Target, basic phospholipase A2 caudoxin-like from Biomphalaria: MRGLFLIALTLIGIHWGSSLGNELEAPERGKRNAHQLCTLIFRYTRRGCLAYSAYGCFCGLRSWGSDPVDGSDSCCKQHDRCFGNLGVRNVPLVTYSYDCNGPASCYCTNEDRSSVKYKSCLCDIELASCLKRNKDSYNRRYFWYRRSNCE

Starting binder: NEEEKRKHYLKVVLQGFAIAKKIRNSPKPSKELIQELDDYIKKYSQDPDMSPPNFQEFLSLPKDVLEELKAQ

Computed backbone of the complex, before any changes:
């Protein structure tokens, strides 16, 4: 359940709809959130984030009772756990603030370090960093991996 | 400009995510879904705003999936 919310929430945040809110509507917040994660993934791995959109069993959708298929997939499982530890049942896509000292050297800059924004940022940066460390495990056979292979 | 290229890239990526979700959840994707993937690849293979070498690498994986699905 948690893993589905993480990756699926990023994708679901692009759901068409209109809303009036402070500066941003829900679909536009989803677009900004997806952009931040995609940018971090590219900065760290030099792969477009689509490469991780439905990779293995944990990148893009959660799987029940399965182990990660490799180190890259394990990064996504750990990210699902990180987000689950935020204690939010249905985590909306959140936008956060970060800066970078180099291509794979980024840090979170939201002022309230107890906020969901700051903690979500930490989870995303750790995902990108983990994917970089496991870049060589990436195998094309797990790209857009069918859910039935993870049951 | 850079902002419009960034918005365009994000739109292309998010369309790809939507197709990925449908395919991942489909043990036997429909002809319509396969056509949607084919149309996506054709549209963005010739997109001048999506010409950077890293984007061509980006489409190589969706192309492999399309060929696999057509062979079934």
């Amino acid at each position: 359940m948690r893993g589905l919310f993480l990756i699926a929430l990023t994708l679901i945040g692009i759901h068409w709809g209109s809303s009036l809110g402070n500066e941003l509507e829900a679909p536009e917040r989803g677009k900004r959130n997806a952009h931040q994660l995609c940018t971090l993934i590219f900065r760290y791995t030099r792969r477009g984030c689509l490469a991780y959109s439905a990779y293995g069993c944990f990148c893009g959708l959660r799987s029940w009772g399965s182990d990660p298929v490799d180190g890259s997939d394990s990064c996504c499982k750990q990210h699902d756990r990180c987000f689950g530890n935020l204690g939010v049942r249905n985590v909306p896509l959140v936008t956060y603030s970060y800066d970078c000292n180099g291509p794979a050297s980024c840090y979170c800059t939201n002022e309230d370090r107890s906020s969901v924004k700051y903690k979500s940022c930490l989870c995303d940066i750790e995902l990108a960093s983990c994917l970089k460390r496991n870049k060589d495990s990436y195998n094309r056979r797990y790209f857009w991996y069918r859910r039935s292979n993870c049951e | 400009n850079e902002e419009e290229k960034r918005k365009h890239y994000l739109k292309v990526v998010l369309q790809g995510f939507a197709i990925a979700k449908k395919i991942r959840n489909s043990p036997k994707p429909s002809k319509e879904l396969i056509q949607e993937l084919d149309d996506y690849i054709k549209k963005y293979s010739q997109d001048p705003d999506m010409s950077p070498p890293n984007f061509q690498e980006f489409l190589s994986l969706p192309k492999d999936v399309l060929e696999e699905l057509k062979a079934q």

All structures and outcomes here were computed, and none was tested at the bench.

The replacement G16F, in the binder's first helix, scored far below the starting sequence. G16 had only grazed target L50 and W144, and with phenylalanine there the model could not place the binder reliably. A ring probably needed more room than the two surfaces left. The starting binder remained the parent sequence, the best so far and the basis for the next design.

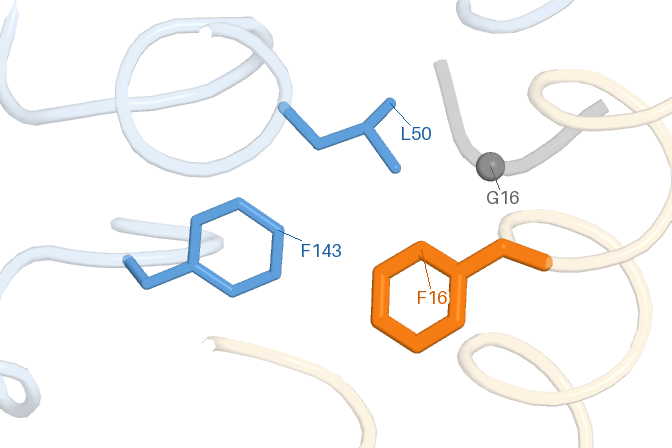
G16F near target L50 and F143, with the old side chain in gray, the new one in orange and target residues in blue. In every panel, a dashed line is a polar contact in that particular model; the description keeps to bonds found in a majority of the models.

R6W, near the start of the first helix, was predicted to impair binding severely. Binder R6 had rested against target H35, whereas the tryptophan design had no dependable docking position. Tryptophan can stack on histidine, but its rigid rings may have fitted poorly where a flexible, charged chain had been.

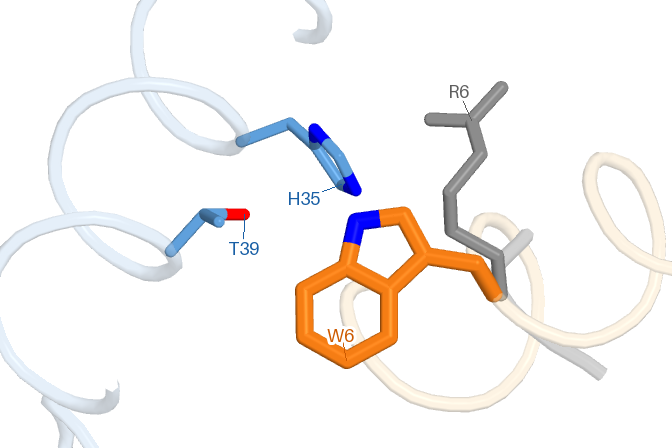
R6W overlaid on the parent's pose, beside target H35 and T39.

R6F was computed to be strongly unfavorable. The smaller ring also left the binding geometry uncertain, so no substitute for arginine's contact with target H35 could be identified. Together, the two designs suggested that this arrangement depended on the charge or flexibility of R6, which was retained.

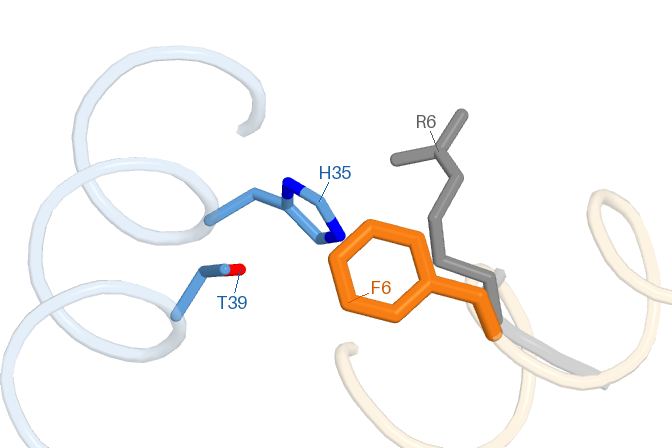
R6F overlaid on the parent's pose, beside target H35 and T39.

Y9F+V65I underperformed the parent sequence by a wide margin in silico. In the first helix, Y9 had brushed target C49, and F9 made no consistent contact. In the third, I65 lay against target F143 and W144 as valine had. The binder shifted, its F17 reaching target I12 and its R6 leaving target H35. Either the missing hydroxyl or the extra bulk could have been responsible, and neither replacement was kept.

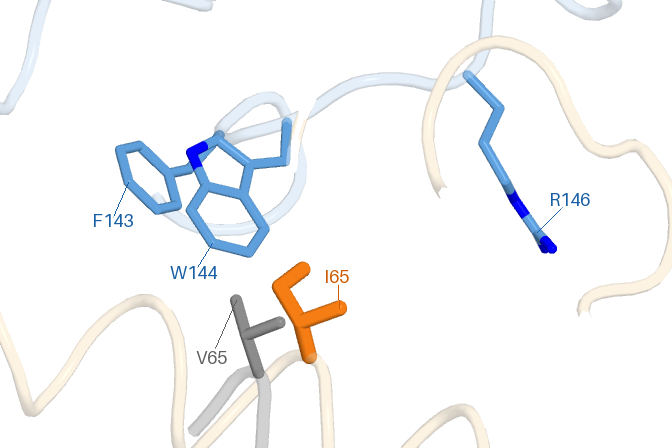
V65I with target F143, W144 and R146.

K21E, a charge reversal in the first helix, scored about level with the parent sequence. Lysine had no stable partner, while glutamate leaned on target L61 and accepted a hydrogen bond from its backbone. Binder S26 and P27 gained backbone hydrogen bonds to target R146, but binder R24 lost its bond to the backbone of target Y145. The added contacts brought no clear predicted benefit, and the parent sequence was unchanged.

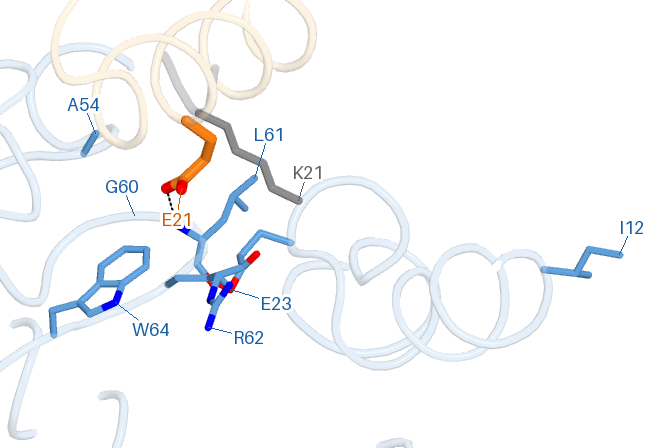
K21E with target A54, G60, L61, R62 and W64.

A20M, also in the first helix, made the design much less likely to bind, by the model. Alanine had sat against target W144, and with methionine no convincing complex emerged. The likely explanation was that a methyl group let the helix approach the tryptophan closely and a long side chain got in the way.

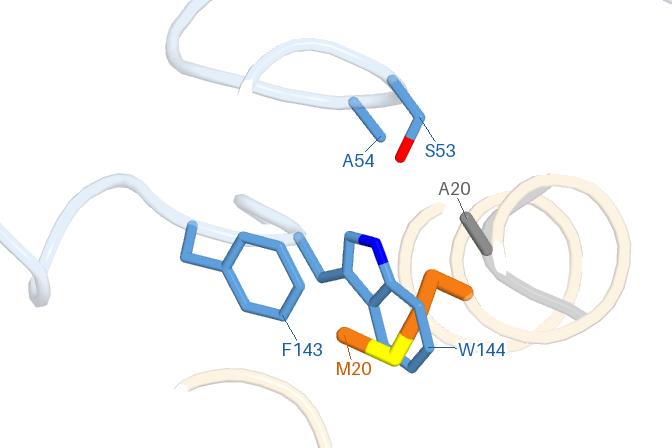
A20M overlaid on the parent's pose, among target S53, A54, F143 and W144.

L10A+K21E was predicted to improve binding and became the parent sequence. In the first helix, L10 had touched target K31 and H35, while the smaller A10 touched target K31 and A34 in a shifted pose. E21, unlike the lysine, lay against target L61 and R62 and hydrogen-bonded to both backbones, whose amide groups suit a carboxylate. Binder Y9 gained target C38, and binder F17 gained target Y52 and G60, although binder I19 left target W144 and binder R24 lost its bond to target C57. Since K21E alone had been neutral, trimming position 10 may have let the helix settle where glutamate was more useful.

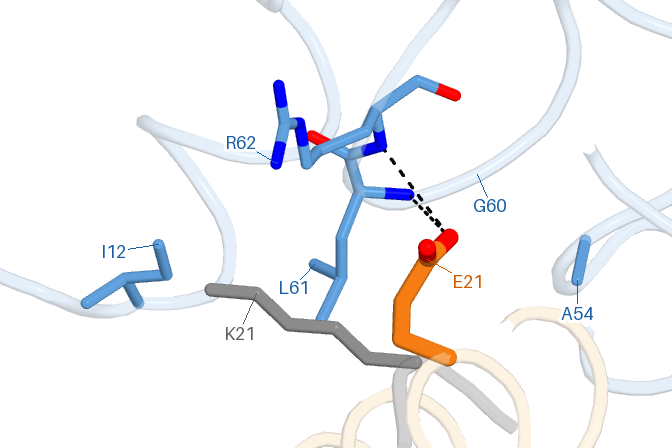
K21E with target I12, A54, G60, L61 and R62.

E21K, which restored the lysine while keeping A10, scored far below the new parent sequence. The contacts with target L61 and R62 disappeared and the binder moved. Its I19 returned to target W144, but its F17 lost target Y52 and G60, and its S26 lost a bond to target R146. This isolated E21 as important alongside A10, plausibly because lysine cannot accept hydrogen bonds from backbone amides and would be repelled by nearby arginines.

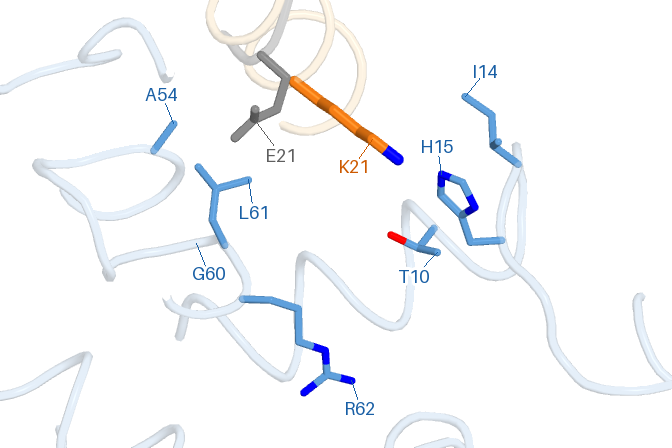
E21K with target I14, A54, G60, L61 and R62.

F17Q+L61S was computed to be highly unfavorable. In the first helix, F17 had spread across target C49, L50, Y52, S53, G60 and L61, whereas glutamine kept only S53, bonding to its backbone. The binder's own L61, in the third helix, had rested on target R140 and F143; serine still touched F143 and hydrogen-bonded to R140. Binder E21 also lost its bonds to the target backbone. The new polar contacts apparently did not repay the lost hydrophobic surface, though the cost could not be assigned to either position.

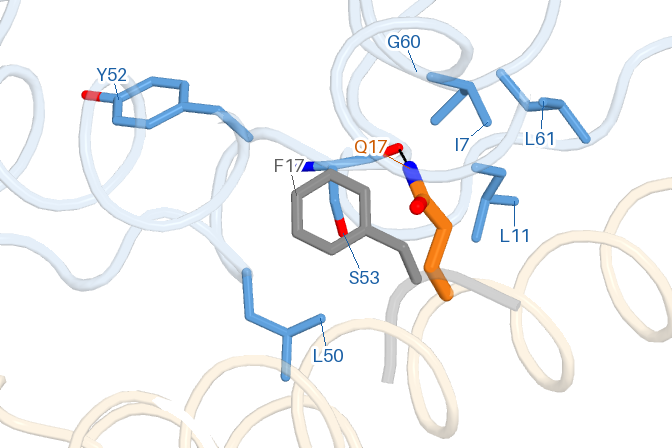
F17Q with target L50, Y52, S53, G60 and L61.

A10K+F17L performed on a par with the parent sequence in silico and was not adopted. K10 gave up alanine's contacts with target K31 and A34, and L17 merely skimmed target S53. As the pose changed, binder R6 and Y9 left target H35, and Y9 also left target C38. In exchange, binder V13 met target L50, binder R24 met target W144, and binder E21 formed a salt bridge with target R147. These gains may have compensated, and the ring at position 17 was dispensable in this combination.

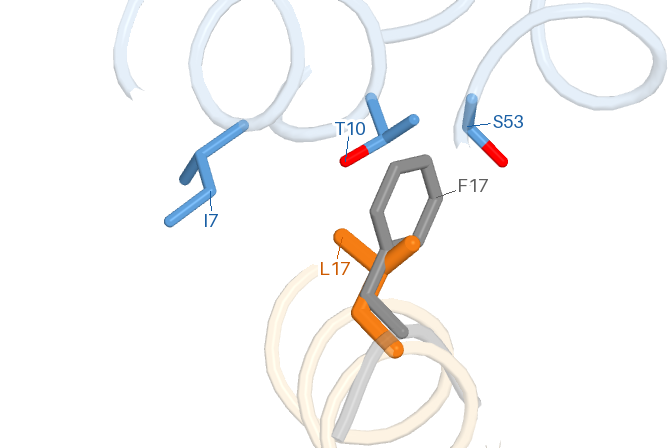
F17L near target I7, T10 and S53, with the parent binder superimposed on the new pose.

E68R, in the third helix, scored above the parent sequence and was carried forward. Glutamate had formed a salt bridge with target R140, while arginine had no lasting contact with the target. The contacts did not explain the gain.

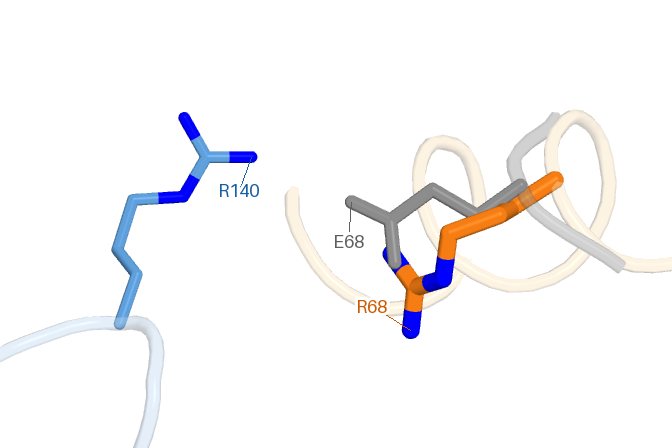
E68R beside target R140.

R24Y, late in the first helix, was predicted to impair binding greatly. Arginine had lain against target A54, W144 and Y145 and hydrogen-bonded to the backbones of target G56 and Y145. Tyrosine instead leaned on target R147, with a bond between their main chains. The binder shifted, its R6 and Y9 losing target H35 and its V13 losing target C38, though its S60 gained a bond to target R140. A neutral, rigid ring was probably a poor substitute for a long cation reaching backbone carbonyls.

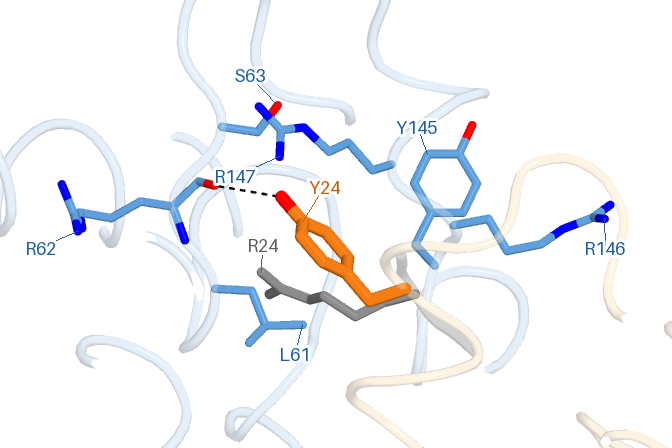
R24Y near target L61, R62, Y145, R146 and R147, with the parent binder superimposed on the new pose.

With R24E, the design was far less likely to bind, by the model, and no trustworthy placement was found. Glutamate is shorter than arginine and cannot donate the hydrogen bonds that had reached target G56 and Y145. Its negative charge would presumably also be unwelcome among carbonyl oxygens. R24 stayed in the parent sequence.

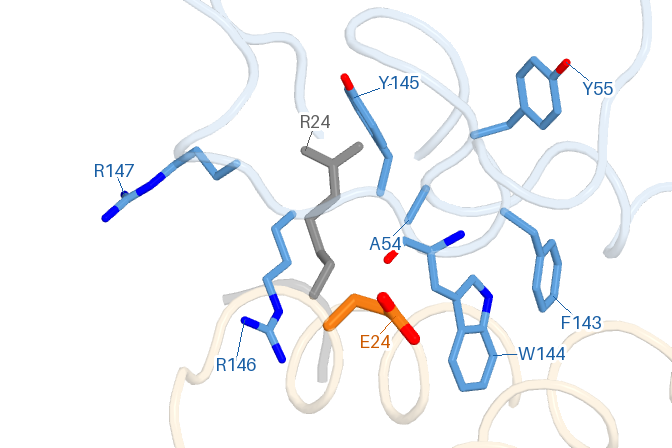
R24E overlaid on the parent's pose, among target A54, Y55, W144, Y145 and R147.

P27K, in the loop after the first helix, was computed to be roughly neutral. Both residues hydrogen-bonded through their backbone to target R146, and lysine added some packing against it. A bond made by the main chain can survive a change of side chain, which probably accounted for the tolerance. Proline was retained.

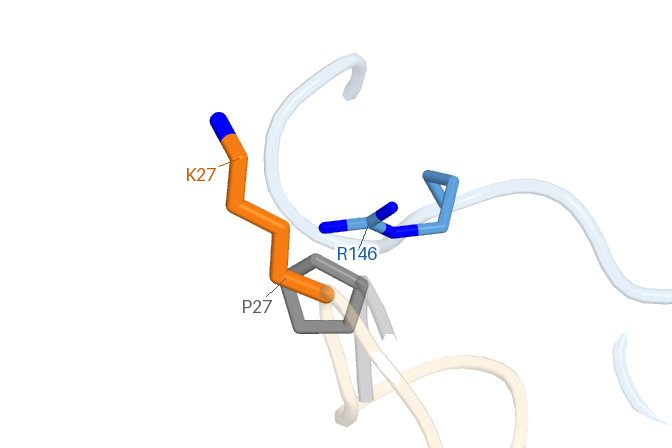
P27K beside target R146.

F17Y+L61R scored well below the parent sequence, a large drop. Y17 held on to target L50, S53 and L61 but lost C49, Y52 and G60. Binder L61 had touched target A51, R140 and F143, whereas arginine lost A51 and brought a positive charge close to R140. Binder N25 gained a bond to target R147, and binder A20 left target S53. Charge repulsion was a plausible cause, and both designs that replaced binder L61 had fared badly, but each had also made position 17 more polar.

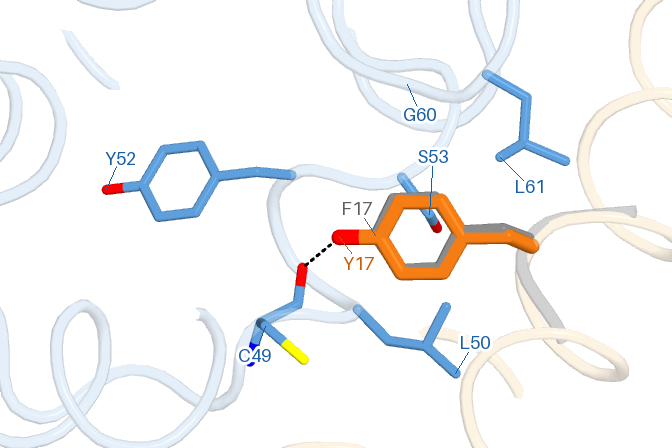
F17Y with target C49, L50, Y52, S53, G60 and L61.

P62Q, in the third helix, outperformed the parent sequence in silico and took its place. Glutamine lay against target F143 and W144 just as proline had, but the binder repositioned. Its I19 regained target W144, and its E21 formed a salt bridge with target R147, which also came close to the like charge of binder R24. Binder R6 and Y9 left target H35, and binder V13 left target C38. Removing proline's backbone constraint may have let the helices sit better around the target's aromatic pair.

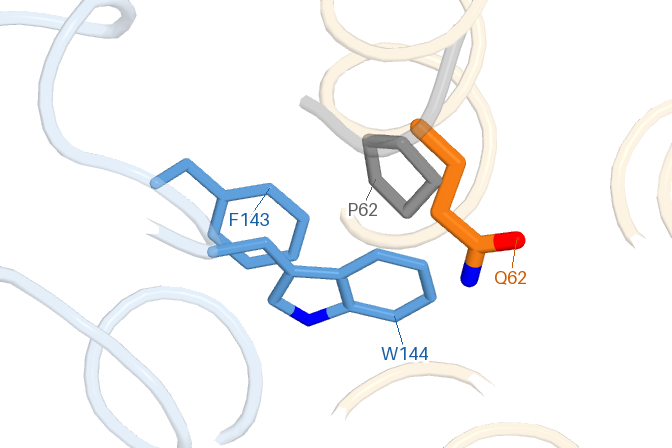
P62Q with target F143 and W144, with the parent binder superimposed on the new pose.

Y9F+A20I was predicted to impair binding sharply. Y9 had made only glancing contact with target G17 and L50, while F9 rested on target W16. I20 kept alanine's contact with target W144 and added target A54. In the altered pose, binder E21, R24 and Q62 lost their packing on target L61, R147 and F143, respectively. Crowding at position 20 would agree with A20M, but Y9F had also appeared in an earlier poor design, so the cause remained unresolved.

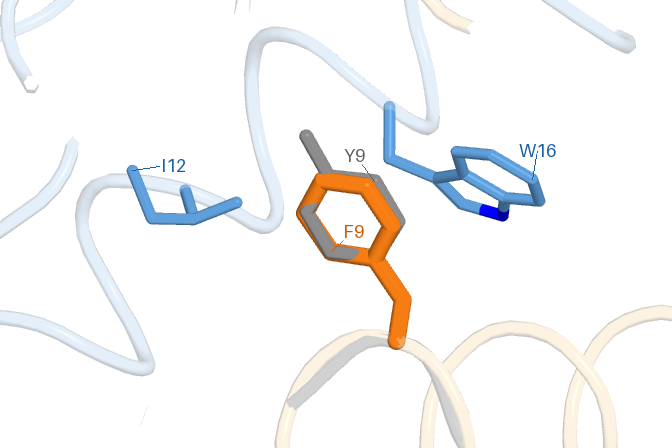
Y9F near target I12 and W16, with the parent binder superimposed on the new pose.

A10M+R24K left the design about as likely to bind, by the model, and was not kept. A10 had scarcely reached target I14, whereas M10 settled against target I12, as did binder F17 after a shift in pose. K24 lost target A54 but preserved arginine's contacts with target G56, W144 and R147, and added a bond to the backbone of target Y145. Lysine, another long, positive hydrogen-bond donor, seemed able to do arginine's job, although M10 could have masked a cost.

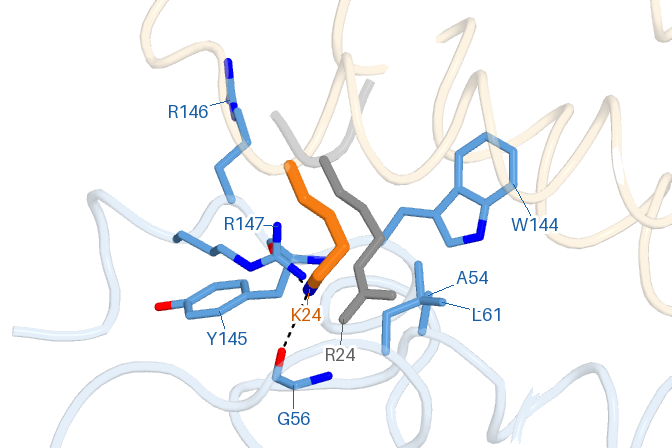
R24K with target A54, G56, W144, Y145 and R147.

L37V, in the second helix, scored about the same as the parent sequence, which stayed in place. Valine still reached target W144, though the binder moved and its R68 lost a hydrogen bond that it had by then formed with the backbone of target F143. A smaller aliphatic side chain appeared sufficient here.

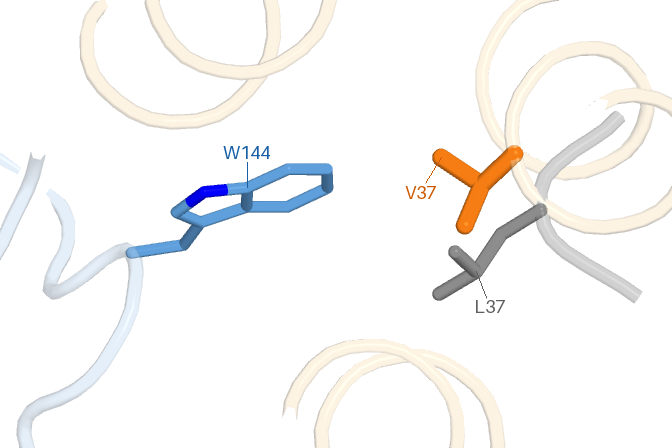
L37V beside target W144.

The best design overall carried L10A+K21E+P62Q+E68R. It scored far above the starting binder, and its interface was predicted with confidence.

Final binder: NEEEKRKHYAKVVLQGFAIAEKIRNSPKPSKELIQELDDYIKKYSQDPDMSPPNFQEFLSLQKDVLERLKAQ

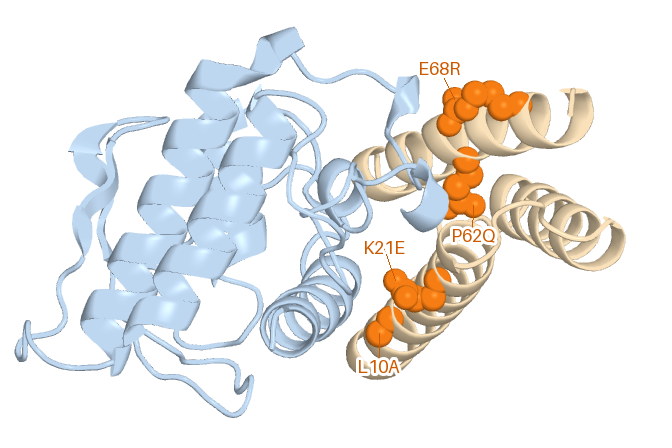
The whole final complex, with the target in pale blue, the binder in pale orange and side chains that differ from the start as orange spheres.

The predictions favored a binder that surrounded target F143 and W144 with mostly hydrophobic side chains. Binder I19, A20, I23 and L37 lay against W144, while binder F58, Q62 and V65 touched both rings. Position 20 appeared to need a small residue, position 37 accepted leucine or valine, and glutamine was preferred to proline at 62. Binder V13, F17 and L61 extended the nonpolar surface over target L50, A51 and S53, with leucine tolerated at 17 in one paired design.

For the polar contacts, the model favored glutamate at binder position 21, together with alanine or possibly another substitute for leucine at 10, facing target L61 and R147. It also favored a long, positive donor at binder position 24 to reach the backbone of target G56. Binder S60 and D64 engaged target R140, and the backbone at binder position 27 held target R146. Arginine was preferred to glutamate at binder position 68, even before it bonded to the backbones of target R141 and F143.

The predictions argued against bulk at binder positions 16 and 20, lysine at 21, tyrosine or glutamate at 24 and, at least in the starting binder, aromatic rings at 6. Polar replacements at 17 and 61, along with Y9F, A20I and V65I, were disfavored only as parts of pairs, so their separate effects remained uncertain.